Engineer: What is the target, and where does the binder sit on it?

Analyst: It is a DUF6673 domain-containing protein from Clostridium, possibly just one domain of it. The site is mostly helical, with a short loop alongside, and mixes hydrophobic and polar side chains.

Engineer: Here is the target sequence: MIINGVELKDLDILDLEVAEKYEKALKSVENISKKVQGMTIVESIKTQCNVIFKVFNDLFGEGTDKEVFGDKVNLMTCLKAFEELVSQVNTPNSEMKKMLDKYSSNRATRRSKK

And here is the starting design, a 63-residue minibinder: QKKSSSSSSSETYQLVINVLLPFLYYLFKGMSPRRAIRKAAREFGLSEEAEEELERMVEEIVQ

Here is the predicted structure of the unmutated complex.
């Protein structure tokens, strides 16, 4: 998958180990989201970016945050990368999409039997 | 205590920045973007002005 213009390995969300890491990562985001209320701009940027760095490192391995973001701590860059990650994780891969399209077509032809 | 919009805009921007990650969390839990914006705005007590600014930033993220 491509995140912030950087190629990372694909994540198979149907693999239990991957799904567990992803769920844990989302829970970390939820916990941090409650803590940012009332923070200064500086603390908010650090806190949100750091949880996003940890998400990438937990899912793809240590050092992934440096690979994707370099030394830059930019909130919009981190949030866009996080949105790209989740959007691509939740998008069916080409094999699953072919299977879903096949079932949709088959259902359309069945209604005439009654 | 004069009212310049620049001080008010800075506080609005700070409040909206604090809501971006909560918004993304709700979006990832399966809410539509509109519902996620509204839920995050209500949870953080955003004004209508701040909610409009959140909408603009969200469009930048999701595009």

How do they meet?

Analyst: All structures and outcomes here are computational predictions, with no experimental measurement behind them. The binder's first helix lies against target residues including Val29, Gln48, Leu79 and Phe82. Its second helix reaches the target's loop at Gln37, and its third meets Met76 and Lys80. Each trial is compared with the reference, the best design up to that point.

Engineer: What happens with binder Tyr25 to Glu, together with Glu43 to Gln?

Analyst: The pair ranks far lower. Tyr25 rests against target Val29 and Glu30 and hydrogen-bonds to the latter, while binder Glu43 has no consistent contact. The variant cannot be placed reliably, so its contacts are unknown. A glutamate facing target Glu30 could be repelled, but the two mutations aren't separated.

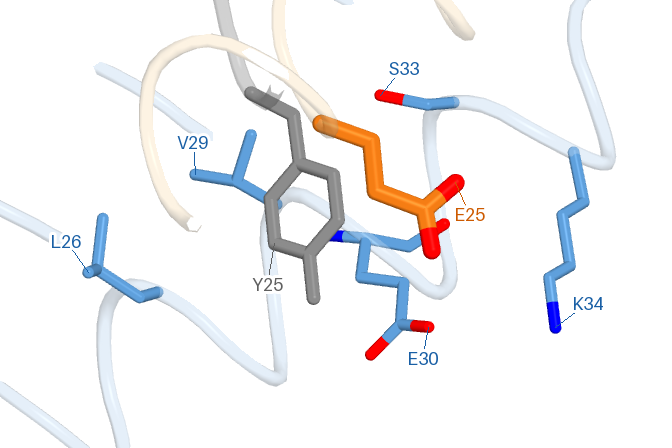
Tyr25 to Glu, overlaid on the reference pose near target Val29 and Glu30, with the old side chain gray, the new one orange and target residues blue. Throughout, dashed lines are the polar contacts of just the one model drawn; the discussion ignores those that don't recur across predictions.

Engineer: And binder Leu21 to Gly?

Analyst: It underperforms badly in silico. Leu21 nestles among target Val29, Gln48 and Phe82, and its backbone hydrogen-bonds to Gln48. No dependable pose emerges with glycine, which probably leaves that space empty and loosens the helix.

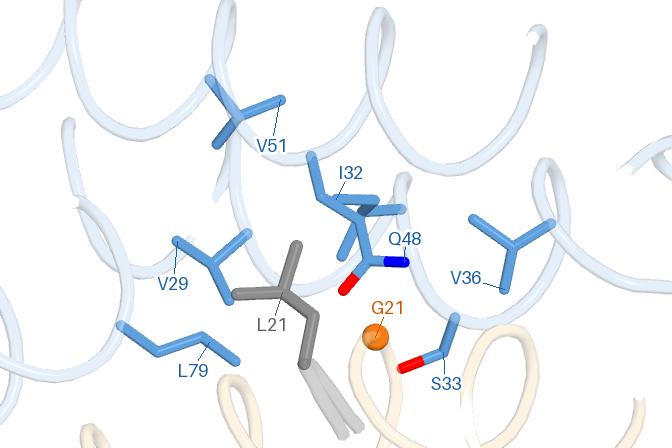
Leu21 to Gly, with target Val29, Ile32 and Gln48.

Engineer: How does binder Ile17 to Val fare?

Analyst: It ranks lower. Ile17 touches target Leu75 and makes a backbone hydrogen bond to Gln48. The variant's placement is uncertain, but valine is a carbon shorter and may not reach Leu75 as well.

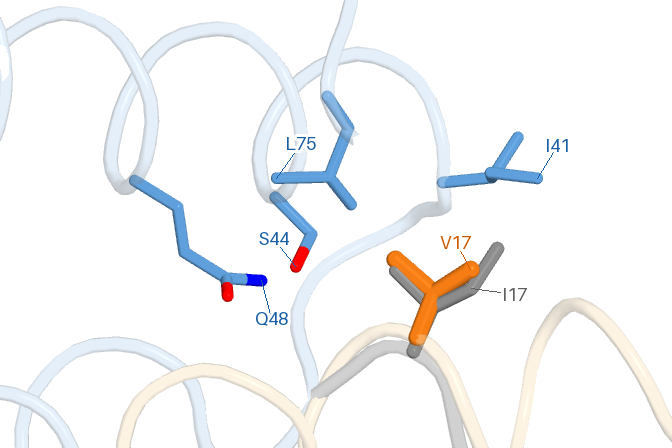
Ile17 to Val, with target Gln48 and Leu75.

Engineer: What about Tyr25 to Ala with Phe44 to Tyr in the binder?

Analyst: Together they underperform in silico, and the pose is unresolved. Alanine gives up the ring and hydroxyl that meet target Val29 and Glu30. Tyrosine adds a hydroxyl to the ring that lies against target Gln37. Either change could be responsible.

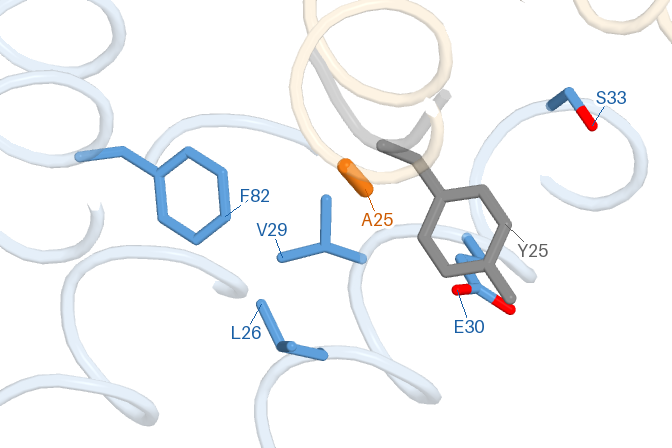
Tyr25 to Ala, with target Leu26, Val29 and Glu30.

Engineer: And binder Leu24 to Trp?

Analyst: That ranks below the reference. Leu24 sits against target Leu79, Phe82 and Glu83. The tryptophan variant has no trustworthy pose, and a plausible reading is that its double ring is too bulky for this stretch of the target helix.

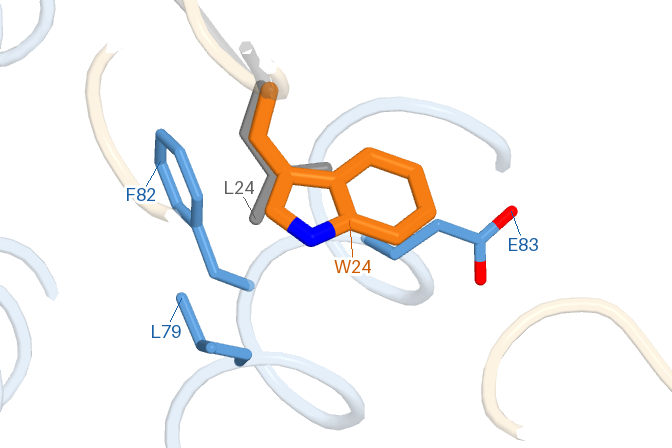
Leu24 to Trp, with target Leu79, Phe82 and Glu83.

Engineer: What comes of binder Leu21 to Met plus Leu24 to Ala?

Analyst: This ranks far higher, and both mutations enter the reference. Met21 trades leucine's contacts with target Val29 and Phe82 for Ile32 and Ser33, while still touching and hydrogen-bonding to Gln48. Ala24 touches only target Phe82. Elsewhere, binder Asn18 gains a backbone hydrogen bond to target Gln37, and binder Phe28 reaches target Val29. A flexible side chain and a small neighbor may let the helix settle better, though neither can be credited alone.

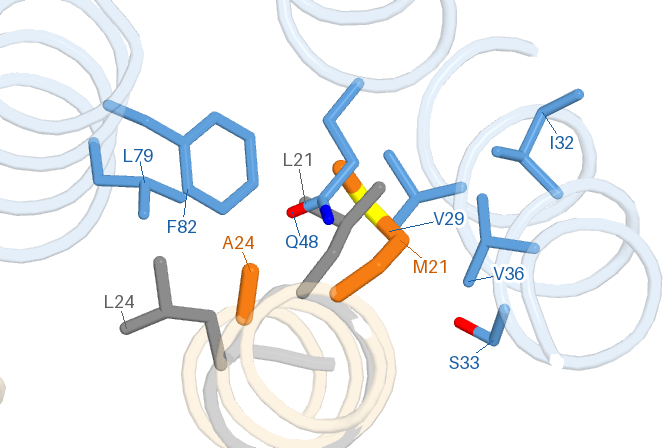
Leu21 to Met and Leu24 to Ala, with target Ile32, Ser33, Gln48 and Phe82.

Engineer: From there, how about binder Met21 to Phe with Phe28 to Met?

Analyst: The combination ranks far lower and cannot be positioned with confidence. Met21 fits against target Ile32, Ser33 and Gln48, where a rigid ring may be awkward. Phe28 occupies a largely hydrophobic patch of target Tyr22, Ala25, Leu26, Val29, Phe82 and Val86. This trial alone can't say which substitution is costly.

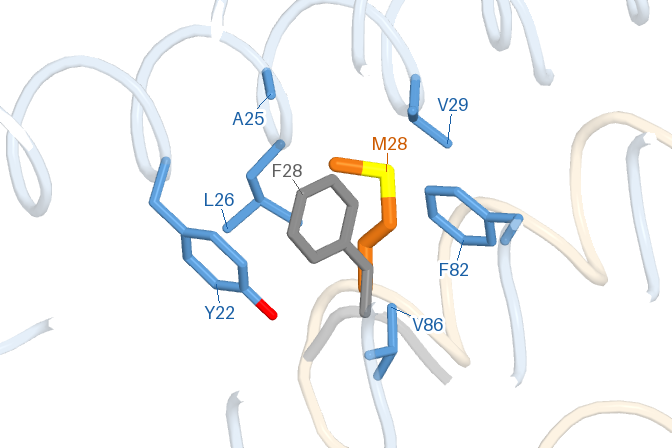
Phe28 to Met, overlaid on the reference pose, with target Tyr22, Leu26 and Phe82.

Engineer: What does binder Leu20 to Arg do?

Analyst: It underperforms by a wide margin in silico. Leu20 makes a hydrophobic contact with target Leu79. Arginine's placement is unclear, but it probably brings a charge to a surface that suits hydrocarbon, not far from the target's positive Lys80.

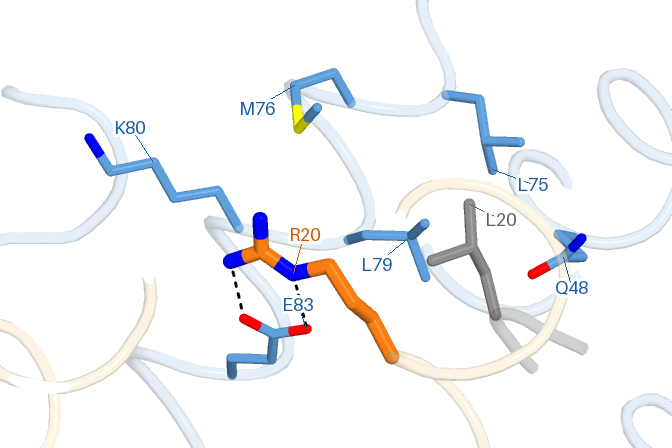
Leu20 to Arg, with target Leu79 and Lys80.

Engineer: And binder Met21 to Tyr?

Analyst: Far lower in the ranking, with no reliable pose. Methionine can bend to fit beside target Ile32, Ser33 and Gln48, whereas tyrosine is broad and stiff. Along with the glycine result, this suggests the position needs filling, but with something slimmer than an aromatic ring.

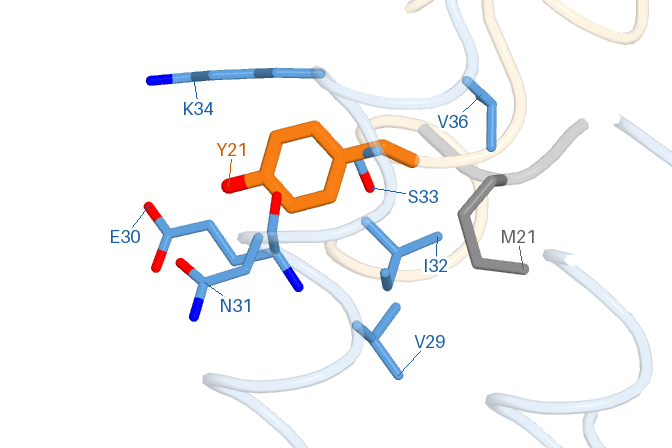
Met21 to Tyr, overlaid on the reference pose, with target Val29, Ile32 and Ser33.

Engineer: What about Gln63 to Ala, at the binder's C-terminus?

Analyst: It outperforms the reference in silico and is carried forward. Gln63 only grazes target Lys80, and alanine makes no lasting contact. The salt bridge from binder Glu60 to Lys80 also disappears. These contacts don't explain the gain.

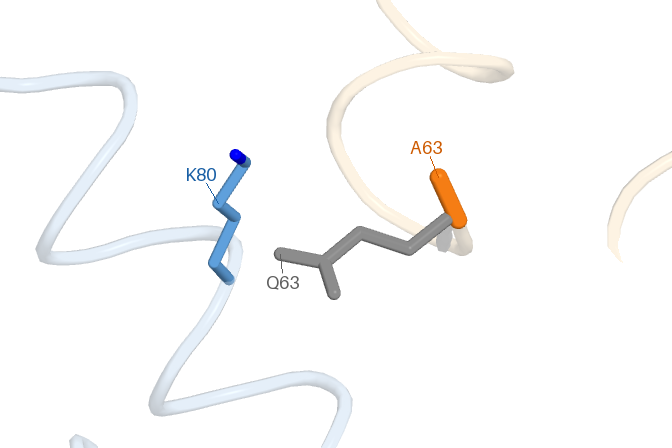
Gln63 to Ala, with target Lys80.

Engineer: How does binder Tyr25 to Phe compare?

Analyst: It ranks far lower. Tyr25 lies against target Leu26, Val29 and Glu30 and hydrogen-bonds to Glu30. Phenylalanine still touches Val29 and Glu30, but loses Leu26 and, lacking a hydroxyl, the hydrogen bond. That bond seems valuable in this reference, although the lost hydrophobic contact may contribute.

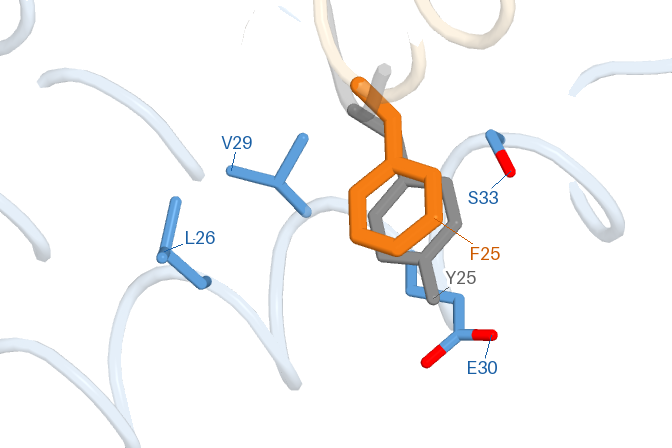
Tyr25 to Phe, with target Leu26, Val29 and Glu30.

Engineer: And binder Glu60 to Met?

Analyst: The ranking is essentially unchanged, so the reference keeps glutamate. Either side chain leans on target Met76. With the salt bridge to target Lys80 already absent, the charge apparently adds little, and a more hydrophobic residue brings no evident benefit.

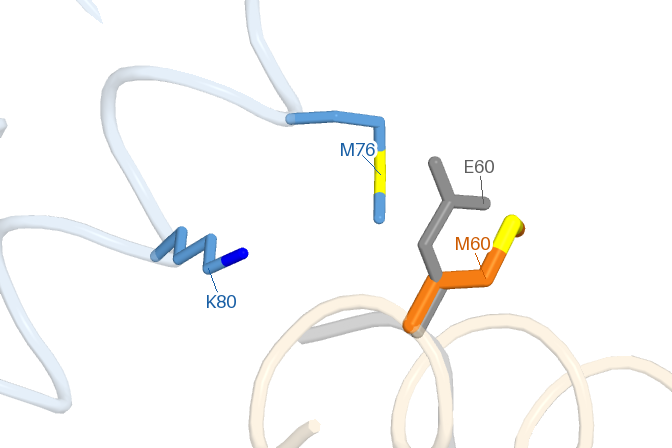
Glu60 to Met, with target Met76 and Lys80.

Engineer: What happens with binder Leu27 to Asp?

Analyst: It underperforms severely in silico. Leu27 rests on target Glu83, and the variant has no convincing pose. Aspartate would put one negative charge beside another, and it is also less comfortable in a helix. Both are plausible costs.

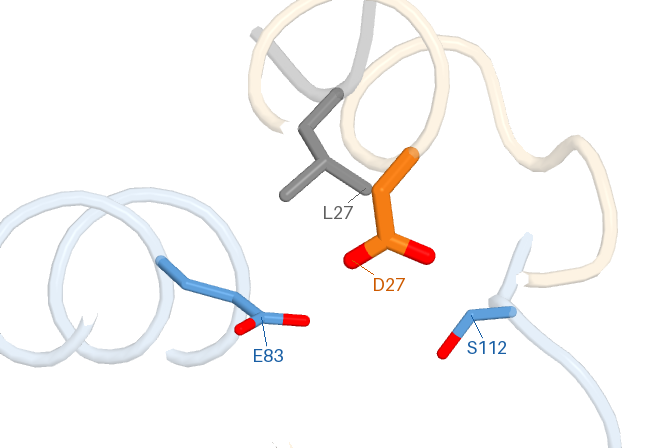
Leu27 to Asp, with target Glu83.

Engineer: And binder Pro22 to Ala combined with Phe44 to Leu?

Analyst: Those two rank far lower, leaving the binding mode uncertain. Pro22 touches target Ser33, and Phe44 touches target Gln37. A proline within a helix often bends it, so alanine might alter a useful shape, while leucine lacks the flat face offered to Gln37. Their effects can't be told apart.

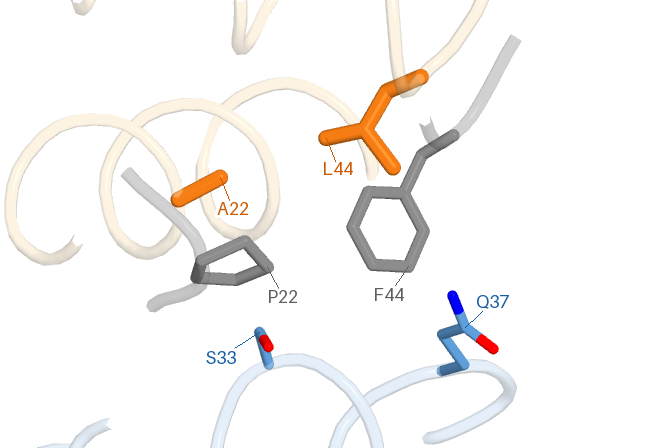
Pro22 to Ala and Phe44 to Leu, with target Ser33 and Gln37.

Engineer: What about binder Phe28 to Met on its own?

Analyst: It strongly outperforms the reference in silico and replaces it. Met28 keeps the ring's contacts with target Tyr22, Ala25, Leu26, Val29 and Phe82, gives up Val86, and adds a backbone hydrogen bond to Tyr22. Binder Met21 loses its backbone bond to target Gln48. The flexible chain may let this end of the helix sit more snugly. The result also points to Phe21 as the likely problem in the earlier pairing, though that design still had Gln63.

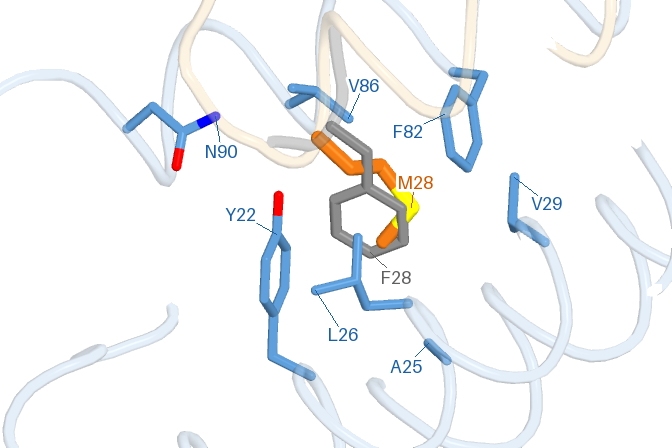
Phe28 to Met, with target Tyr22, Ala25, Leu26, Val29 and Phe82.

Engineer: With Met28 in place, how does binder Tyr25 to Phe fare?

Analyst: It ranks about level, and tyrosine stays. In this reference Tyr25 touches target Leu26, Val29 and Glu30 but shows no hydrogen bond to Glu30. Phenylalanine keeps Leu26 and Glu30 and loses Val29. The hydroxyl presumably has less to offer now, which would explain why the same mutation is costly in one background and neutral in another.

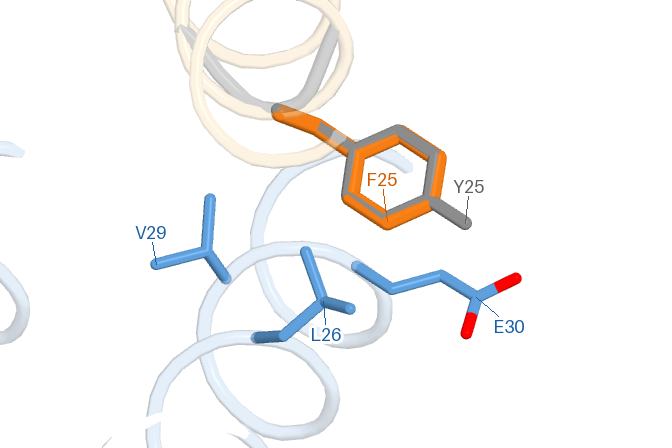
Tyr25 to Phe, with target Leu26, Val29 and Glu30.

Engineer: Which design is best overall?

Analyst: The one carrying Leu21 to Met, Leu24 to Ala, Phe28 to Met and Gln63 to Ala. It ranks far higher than the start, and its interface is predicted with confidence. Its sequence is: QKKSSSSSSSETYQLVINVLMPFAYYLMKGMSPRRAIRKAAREFGLSEEAEEELERMVEEIVA

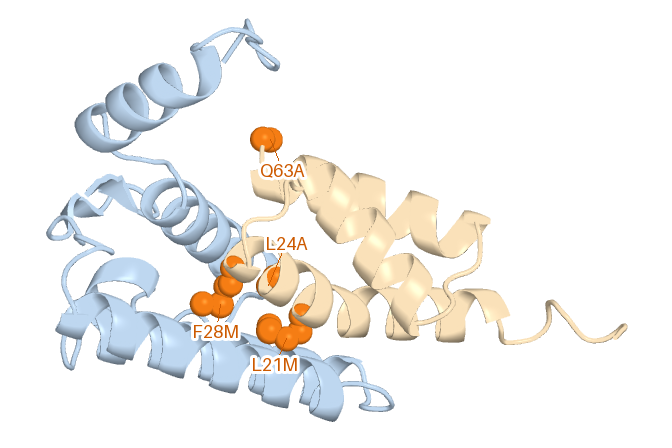
The final complex, with the target pale blue, the binder pale orange and side chains that differ from the start as orange spheres.

Engineer: So what does this target want from a binder?

Analyst: The predictions favor a first helix with a well-fitted, mainly hydrophobic face. That means binder Met21 against target Ile32, Ser33, Gln48 and Val51, paired with a small Ala24 against target Phe82, and Met28 in the patch around target Tyr22, Leu26 and Val29. They favor keeping binder Ile17 by target Leu75, Leu20 by target Leu79 and Leu27 by target Glu83. Binder position 25 appears to suit an aromatic ring, with tyrosine the safer choice because its hydroxyl can matter.

Binder Gln14 and Asn18 supply modelled hydrogen bonds around the target's loop, including to the Met39 backbone, but neither is varied here. Binder Pro22 and Phe44 change only alongside other mutations, so retaining them is simply cautious. On the third helix, binder position 60 accepts glutamate or methionine, and alanine is preferred to glutamine at the terminus.

In the binder, the predictions argue against glycine or an aromatic ring at 21, tryptophan at 24, shortening Ile17 to valine, and charges such as arginine at 20 or aspartate at 27.